Antibody Fv variants against ribosomal protein uS17

The target was uS17, a protein of the small ribosomal subunit, from Katanobacteria. The site lay across several strands and neighbouring loops, including both ends of the chain.

Target sequence: MAKQITGTILSKSGEHTVTVGVDVMKIHPRYKKRYTRVTKYHVHDFSGTSQVGDVVTIIETRPISKTKKWIIVEKT

Starting Fv: VH: EVQLVESGGGLVQPGGSLRLSCAASGYISGLSLVHWVRQAPGKGLEWIGGIVPYYGTTIFSPKFKGRFTISADTSKNTAYLQMNSLRAEDTAVYYCARGGQGTPMAYWGQGTLVTVSS VL: DIQMTQSPSSLSASVGDRVTITCRASSSSIHIIVHWYQQKPGKAPKLLIYSNNKLQSGVPSRFSGSRSGTDFTLTISSLQPEDFATYYCQQNFFLYTFGQGTKVEIK

Folding the sequences together gives this model.
């Protein structure tokens, strides 16, 4: 099953390469306080038009390069 | 201007199979999702799944995984919904939808009716 | 596995009334994005509001969207006769999930 998630572009390292972040709220098992953990994804942007701060939907696919196996499929 | 047209709906007996088509005219990137959404008579919208046509990558609602398959033919600008072992509860209007630039599911077809009845 | 609980299921209102429809997400993730659709009888859904509060091109400005916590709201500031329809919210943070719909009837 292919994975799909929506997150925010945190950085752009090339015309077609972005890092997308997804914040996950967790409860620390020891302290019982909430904290946020950011999962980062290396994502291919075929359009090359995405910018930091854009909200994007990404889907896992066959690797495009050694570190990129996610593609942008929708921008919002 | 982008237009989507579903076809292939009709009357089918329980246990039967049917393949729906979603043909697009105008330009839409083969890297954007094509979604399938259904609506039973008098009921709400239900997302089935989608496909990225150029990659063939599919995603599904857990409810429909294993019951339906989605494929695409980029040379025909067409996506397909293959439905097998149909039941009465699969009676619905089936829509395809695609995102526009910066908008999700901005383009919808008119729908095609599937009736599963003895 | 994100559920969208839409309320009310139906309402009746007069032309000119302010109408509010709410969807509540089962998750509090800040990345939840909600879109709103209008569907008239016998027609495909039409996108009204995307990304919580952005108005789709060609949609009248009496429609607006907002978010407070896990509550996402569609507001019609002054109901018109052509607004008789069913309205759906839809999230796409994880997979795609529609609310069950709100039927708006004009008195």
């Amino acid at each position: 099953m292919a994975k799909q998630i929506t997150g925010t572009i945190l950085s752009k390292s090339g015309e077609h390469t972005v890092t997308v972040g997804v914040d996950v709220m967790k409860i620390h098992p020891r302290y019982k306080k909430r904290y946020t953990r950011v999962t980062k994804y290396h994502v291919h942007d075929f359009s090359g038009t995405s910018q930091v701060g854009d909200v994007v939907t990404i889907i896992e696919t066959r690797p495009i390069s050694k570190t990129k196996k996610w593609i942008i499929v929708e921008k919002t | 201007e982008v237009q989507l047209v579903e076809s292939g709906g009709g009357l089918v007996q329980p246990g039967g199979s049917l393949r729906l088509s979603c043909a697009a005219s105008g330009y839409i990137s083969g890297l954007s999702l094509v979604h399938w959404v259904r609506q039973a008579p008098g009921k709400g919208l239900e997302w089935i799944g989608g496909i990225v046509p150029y990659y063939g990558t599919t995603i599904f609602s857990p409810k429909f995984k294993g019951r339906f398959t989605i494929s695409a033919d980029t040379s025909k600008n067409t996506a397909y919904l293959q439905m097998n072992s149909l039941r009465a509860e699969d009676t619905a209007v089936y829509y395809c939808a695609r995102g526009g630039q910066g908008t999700p599911m901005a383009y919808w077809g008119q729908g095609t009716l599937v009736t599963v009845s003895s | 596995d994100i559920q969208m609980t839409q309320s009310p299921s139906s309402l009746s209102a007069s032309v000119g009334d302010r109408v509010t429809i709410t969807c509540r997400a089962s998750s509090s993730s800040i990345h939840i994005i909600v879109h709103w659709y209008q569907q008239k009888p016998g027609k495909a859904p039409k996108l009204l509001i995307y990304s919580n509060n952005k108005l789709q091109s060609g949609v009248p400005s009496r429609f607006s969207g907002s978010r407070s916590g896990t509550d996402f709201t569609l507001t019609i500031s002054s109901l018109q006769p052509e607004d008789f329809a069913t309205y759906y919210c839809q999230q796409n943070f994880f997979l795609y999930t529609f609310g069950q719909g709100t039927k708006v009837e004009i008195k």

Residues are numbered sequentially along each chain, not by an antibody scheme. All structures and outcomes here were computed, and none was measured. The starting design had no reliable pose on the target, and each variant was built on and compared with the best design so far.

Light-chain S51R in CDR-L2, together with light-chain N92H in CDR-L3, gave a poorer predicted binder. Both edits enlarged small polar side chains, but the Fv had no dependable pose before or after, so contacts could not explain the decline.

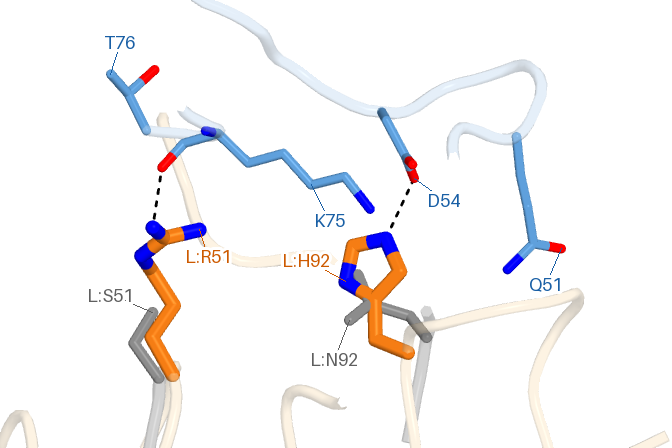
Light-chain S51R and N92H near target Gln51, Asp54, Lys75 and Thr76, with the old binder laid onto the new pose; close-ups show old side chains gray, new ones orange and target residues blue. Dashes in these pictures mark polar contacts in a single prediction; the text goes by what most predictions agree on, which may be fewer bonds.

Heavy-chain L31Y in CDR-H1 made the Fv a far better predicted binder. The model now placed it confidently, with the new tyrosine against Phe46 in a target loop. Contact between the two aromatic rings plausibly helped settle the pose. The edit was kept.

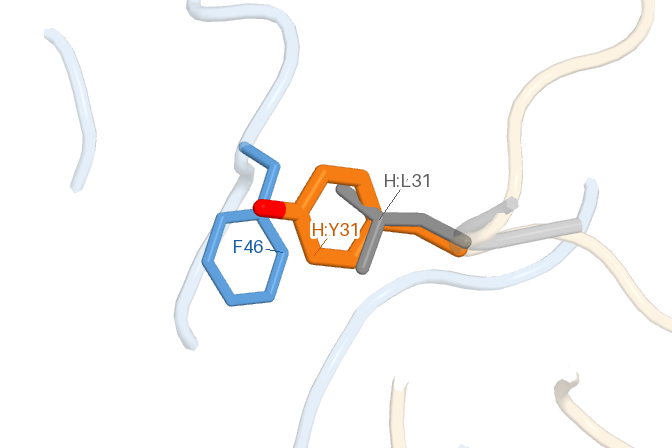
Heavy-chain L31Y beside target Phe46.

With light-chain F93L in CDR-L3, the variant was a much poorer predicted binder. The phenylalanine had lain against target Ile5, Thr6 and Val22 and formed a backbone-to-backbone hydrogen bond with Thr6. With leucine, the pose became uncertain, suggesting that this strand surface needed a broad ring as well as hydrophobicity.

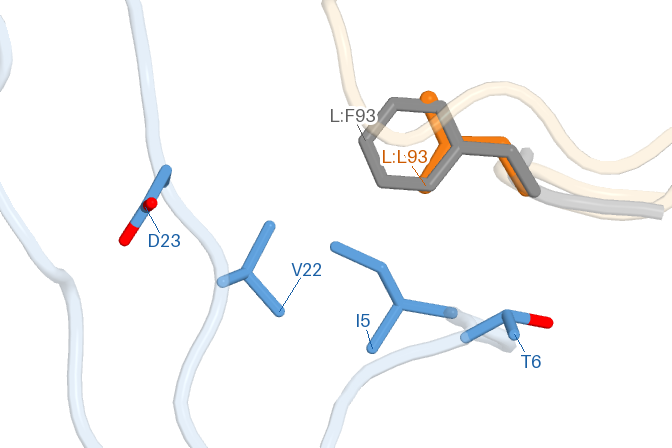
Light-chain F93L with target Ile5, Thr6, Val22 and Asp23.

A lysine at the same position, light-chain F93K, produced a poorer predicted binder. The backbone bond to target Thr6 survived, but the ring's packing disappeared, as might be expected of a charged group on a largely nonpolar patch. Nearby contacts shifted: light-chain Ile30 left target Asp23, while light-chain Phe94 reached target Ile5.

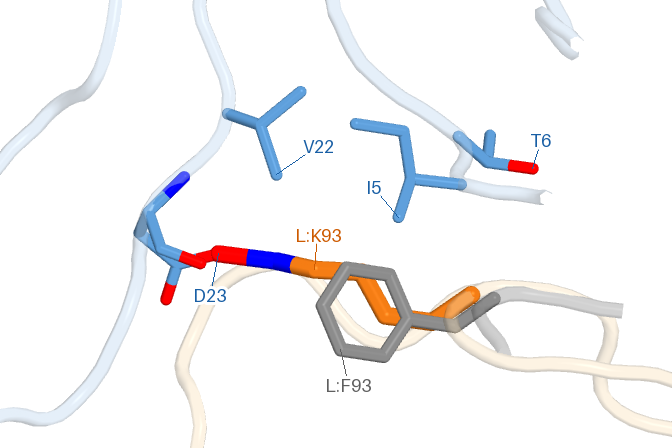
Light-chain F93K with target Ile5, Thr6, Val22 and Asp23.

The variant carrying light-chain L95I in CDR-L3 was a far poorer predicted binder. The leucine's backbone had hydrogen-bonded to target Gln4, and with isoleucine the Fv could no longer be placed reliably. Branching next to the backbone may have disturbed the loop, although the contacts did not establish this.

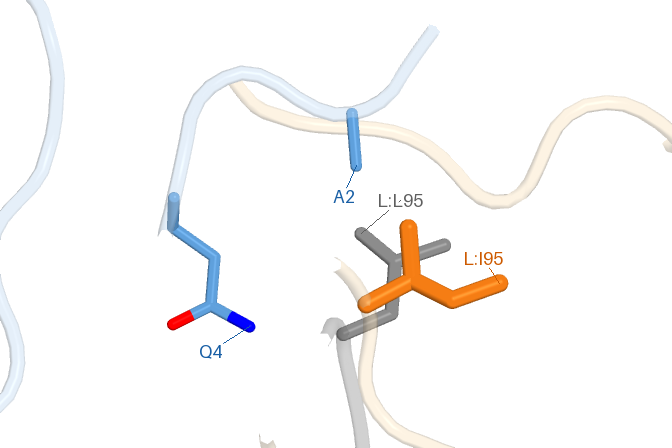
Light-chain L95I with target Ala2 and Gln4.

Pairing heavy-chain Y31P with heavy-chain I59T in CDR-H2 yielded a much poorer predicted binder. Proline still touched target Phe46 and also reached Ile71. Threonine kept the isoleucine's contact with target Ile59 but lost Gln4. Heavy-chain Leu33 and Val52 also came away from target Ile59 and Val73, respectively, though new contacts formed elsewhere. Either a constrained CDR-H1 or a less hydrophobic CDR-H2 could have been responsible.

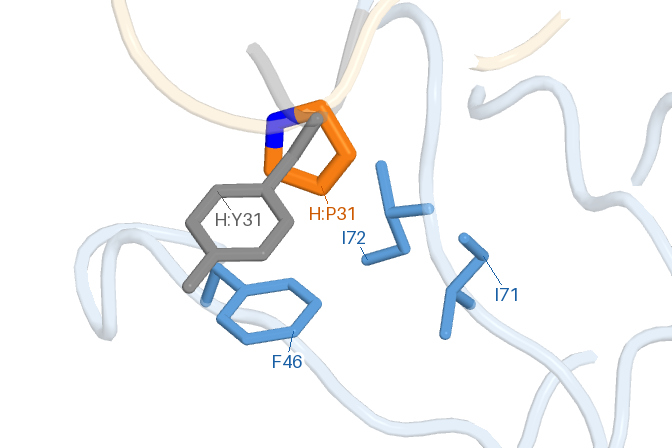
Heavy-chain Y31P with target Phe46, Ile71 and Ile72.

Light-chain F94I in CDR-L3 led to a better predicted binder. The phenylalanine had only grazed target Gln4, whereas isoleucine rested against target Ile5. The compact hydrophobic side chain apparently fitted this strand better, even though heavy-chain Val52 lost contact with target Val73. This edit joined heavy-chain L31Y in the best design so far.

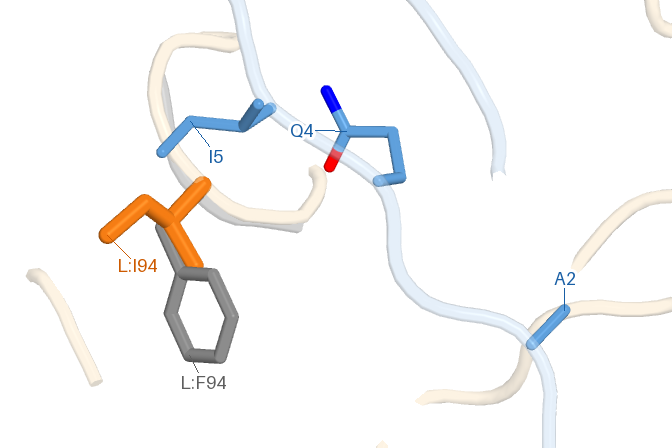
Light-chain F94I with target Ala2, Gln4 and Ile5.

Changing that residue again, with light-chain I94S, gave a poorer predicted binder. Serine merely brushed target Gln4 and was probably too short and polar to cover Ile5. The backbone bond between heavy-chain Gly102 and target Lys75 also went, as did the contact of light-chain Ile33 with target Val55.

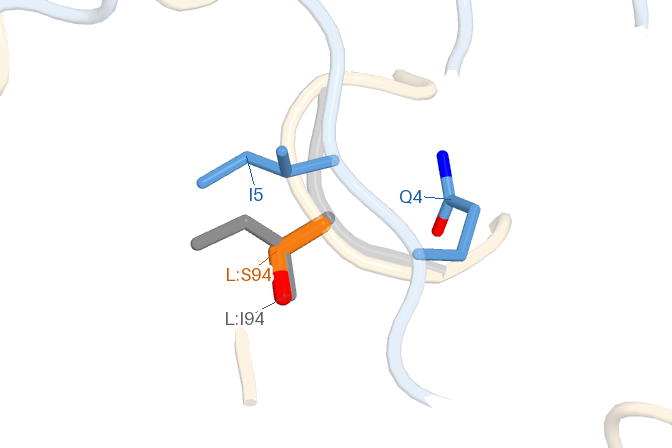
Light-chain I94S with target Gln4 and Ile5.

Heavy-chain Y55F in CDR-H2 and light-chain H31N in CDR-L1 together made a better predicted binder. Phenylalanine retained the tyrosine's packing against target Phe46, Thr61, Ile64 and Ile71, a mostly nonpolar group, but lost its contacts with Arg62. Asparagine kept the histidine's packing on target Asp23 and its hydrogen bond to that backbone, while giving up Val22.

Elsewhere, heavy-chain Leu33 gained a backbone bond with target Val73, heavy-chain Val52 returned to Val73, and heavy-chain Pro104 met target Thr76. Heavy-chain Gly102 lost its bond with target Lys75, and light-chain Phe93 stopped packing against target Thr6. The heavy chain may have seated better on the target's last strand, but neither edit could be credited alone. Both were carried forward.

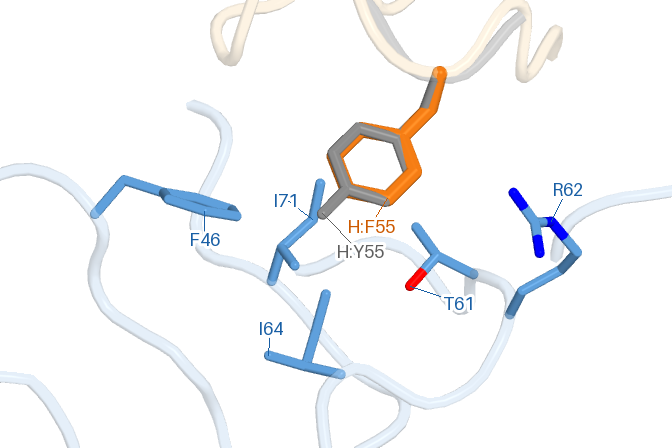
Heavy-chain Y55F with target Phe46, Thr61, Arg62, Ile64 and Ile71.

A far poorer predicted binder came from combining heavy-chain F55L with light-chain F93H. Of the four target residues that heavy-chain Phe55 had covered, leucine reached only Ile71. Histidine kept the backbone bond with target Thr6 and added another hydrogen bond there, but no longer packed against Ile5 or Val22. The heavy-chain contacts of Leu33 and Val52 with target Val73 weakened or vanished too. The extra bond apparently could not offset the lost packing, though the two edits' shares were unknown.

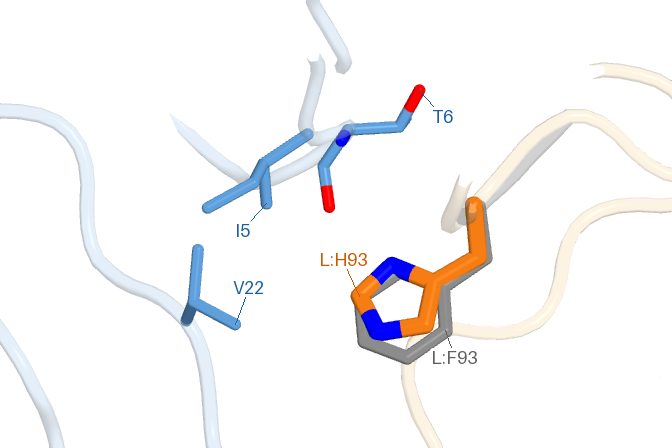
Light-chain F93H with target Ile5, Thr6 and Val22.

Light-chain S51N plus light-chain F93D resulted in a much poorer predicted binder. The serine had hydrogen-bonded to both the side chain and backbone of target Thr76, and the phenylalanine had covered target Ile5 and Val22. The variant had no trustworthy pose, so the effects could not be separated.

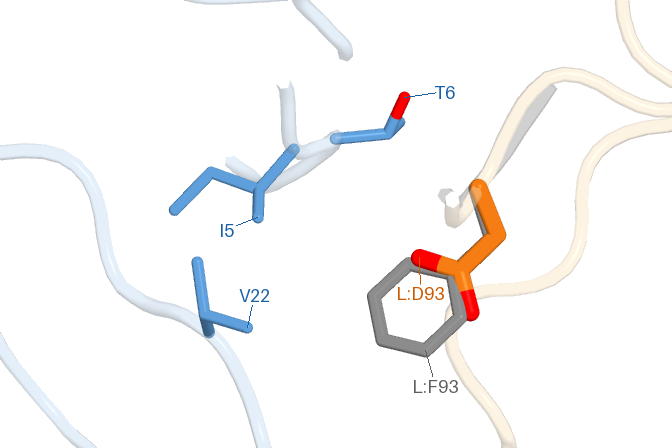
Light-chain F93D with target Ile5, Thr6 and Val22.

Heavy-chain Y31L, which restored the starting residue, left a poorer predicted binder. The pose held and leucine still touched target Phe46, but heavy-chain Leu33 lost its backbone bond with target Val73. Tyrosine therefore seemed to help position CDR-H1, although this design could dock without it.

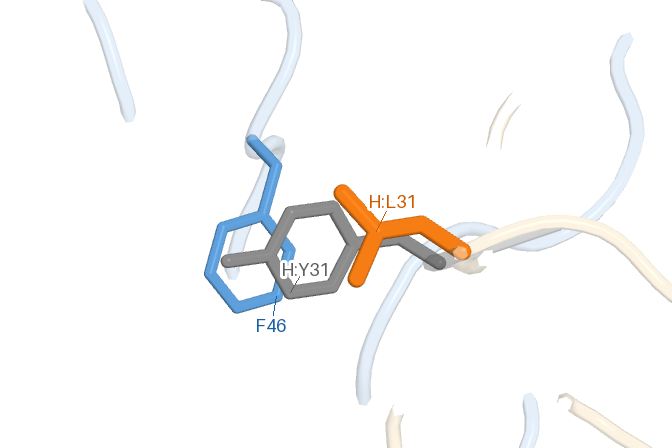
Heavy-chain Y31L beside target Phe46.

On its own, light-chain F93D gave a far poorer predicted binder. Aspartate made only glancing contact with target Gln4 and Thr6, losing the packing on Ile5 and Val22 and the backbone bond with Thr6. Neighbouring light-chain Ile94 also left target Ile5. A short, charged side chain seemed ill suited to this patch, and this edit was enough for a large decline without light-chain S51N.

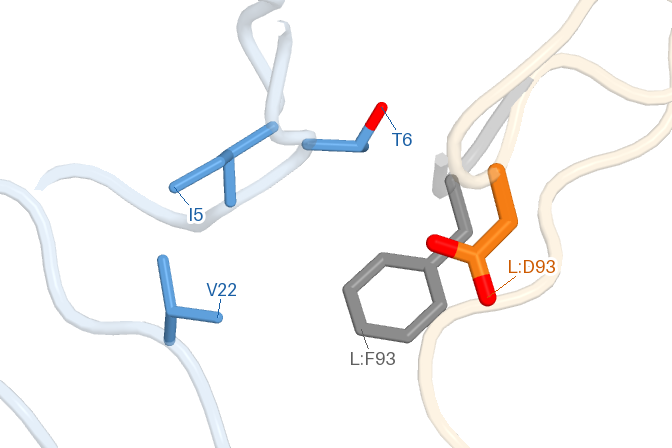
Light-chain F93D with target Ile5, Thr6 and Val22.

With heavy-chain F55Q and light-chain N92T, the Fv was about as good a predicted binder as before. Glutamine lost the ring's packing on target Phe46, Thr61 and Ile64, but still touched Ile71 and hydrogen-bonded to Thr61. Threonine kept the asparagine's backbone bond to target Thr6 and dropped the bonds to Gln4 and Thr57. The glutamine's new bond may have compensated, or the edits may have offset each other. Neither was kept.

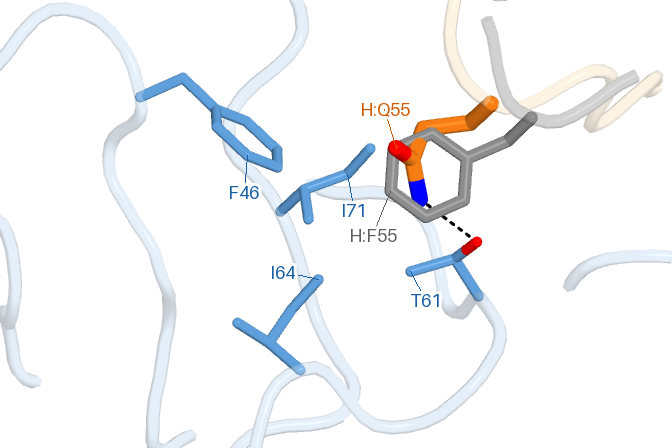
Heavy-chain F55Q with target Phe46, Thr61, Ile64 and Ile71.

The framework edit light-chain Y50T produced a comparable predicted binder. Tyrosine had rested against target Thr76, while threonine made no lasting contact. Light-chain Ser51 also lost its bond to the Thr76 backbone, and heavy-chain Val52 left target Val73. These contacts appeared dispensable, and the edit was not carried forward.

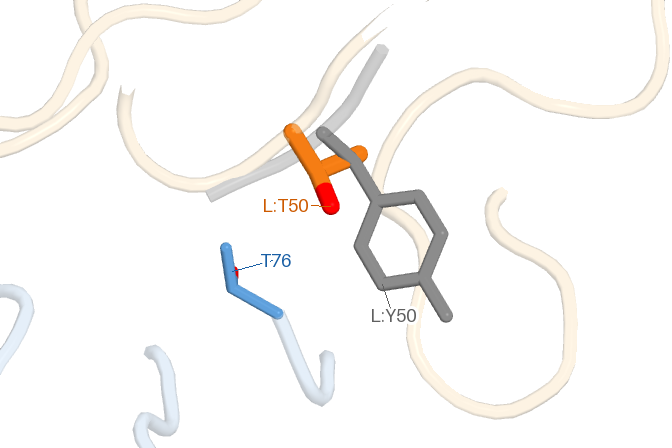
Light-chain Y50T beside target Thr76.

The best design overall carried heavy-chain L31Y and Y55F with light-chain H31N and F94I. It had a confidently modelled interface and was a far better predicted binder than the start.

Final Fv: VH: EVQLVESGGGLVQPGGSLRLSCAASGYISGYSLVHWVRQAPGKGLEWIGGIVPYFGTTIFSPKFKGRFTISADTSKNTAYLQMNSLRAEDTAVYYCARGGQGTPMAYWGQGTLVTVSS VL: DIQMTQSPSSLSASVGDRVTITCRASSSSINIIVHWYQQKPGKAPKLLIYSNNKLQSGVPSRFSGSRSGTDFTLTISSLQPEDFATYYCQQNFILYTFGQGTKVEIK

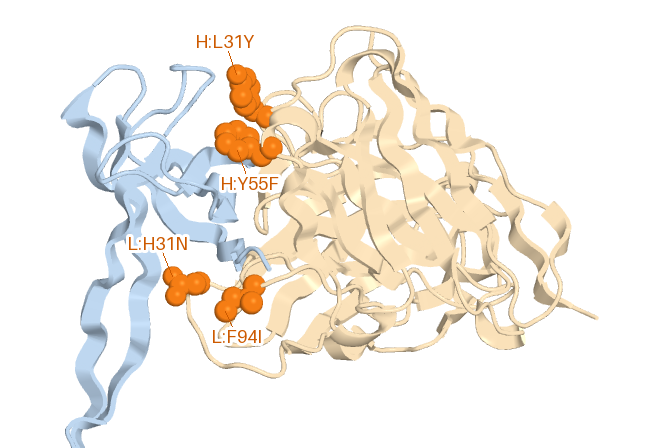
The final complex, with the target pale blue, the binder pale orange and side chains that differ from the start as orange spheres.

The predictions favored nonpolar cover on two parts of the target. At Ile5 and Val22, they preferred phenylalanine at light-chain 93 and, for Ile5, a compact hydrophobic isoleucine at light-chain 94. Around Phe46, they preferred tyrosine at heavy-chain 31. Phenylalanine at heavy-chain 55 extended that cover to Ile64 and Ile71, although glutamine was tolerated in one paired variant. Backbone hydrogen bonds from CDR-L3 to target Gln4 and Thr6, and from the heavy chain to target Val73 and Lys75, accompanied this packing.

The clearest edits to avoid were leucine or a charged residue at light-chain 93, serine at light-chain 94 and isoleucine in place of light-chain Leu95. The ring at light-chain 50, beside the target's terminal Thr76, made little predicted difference.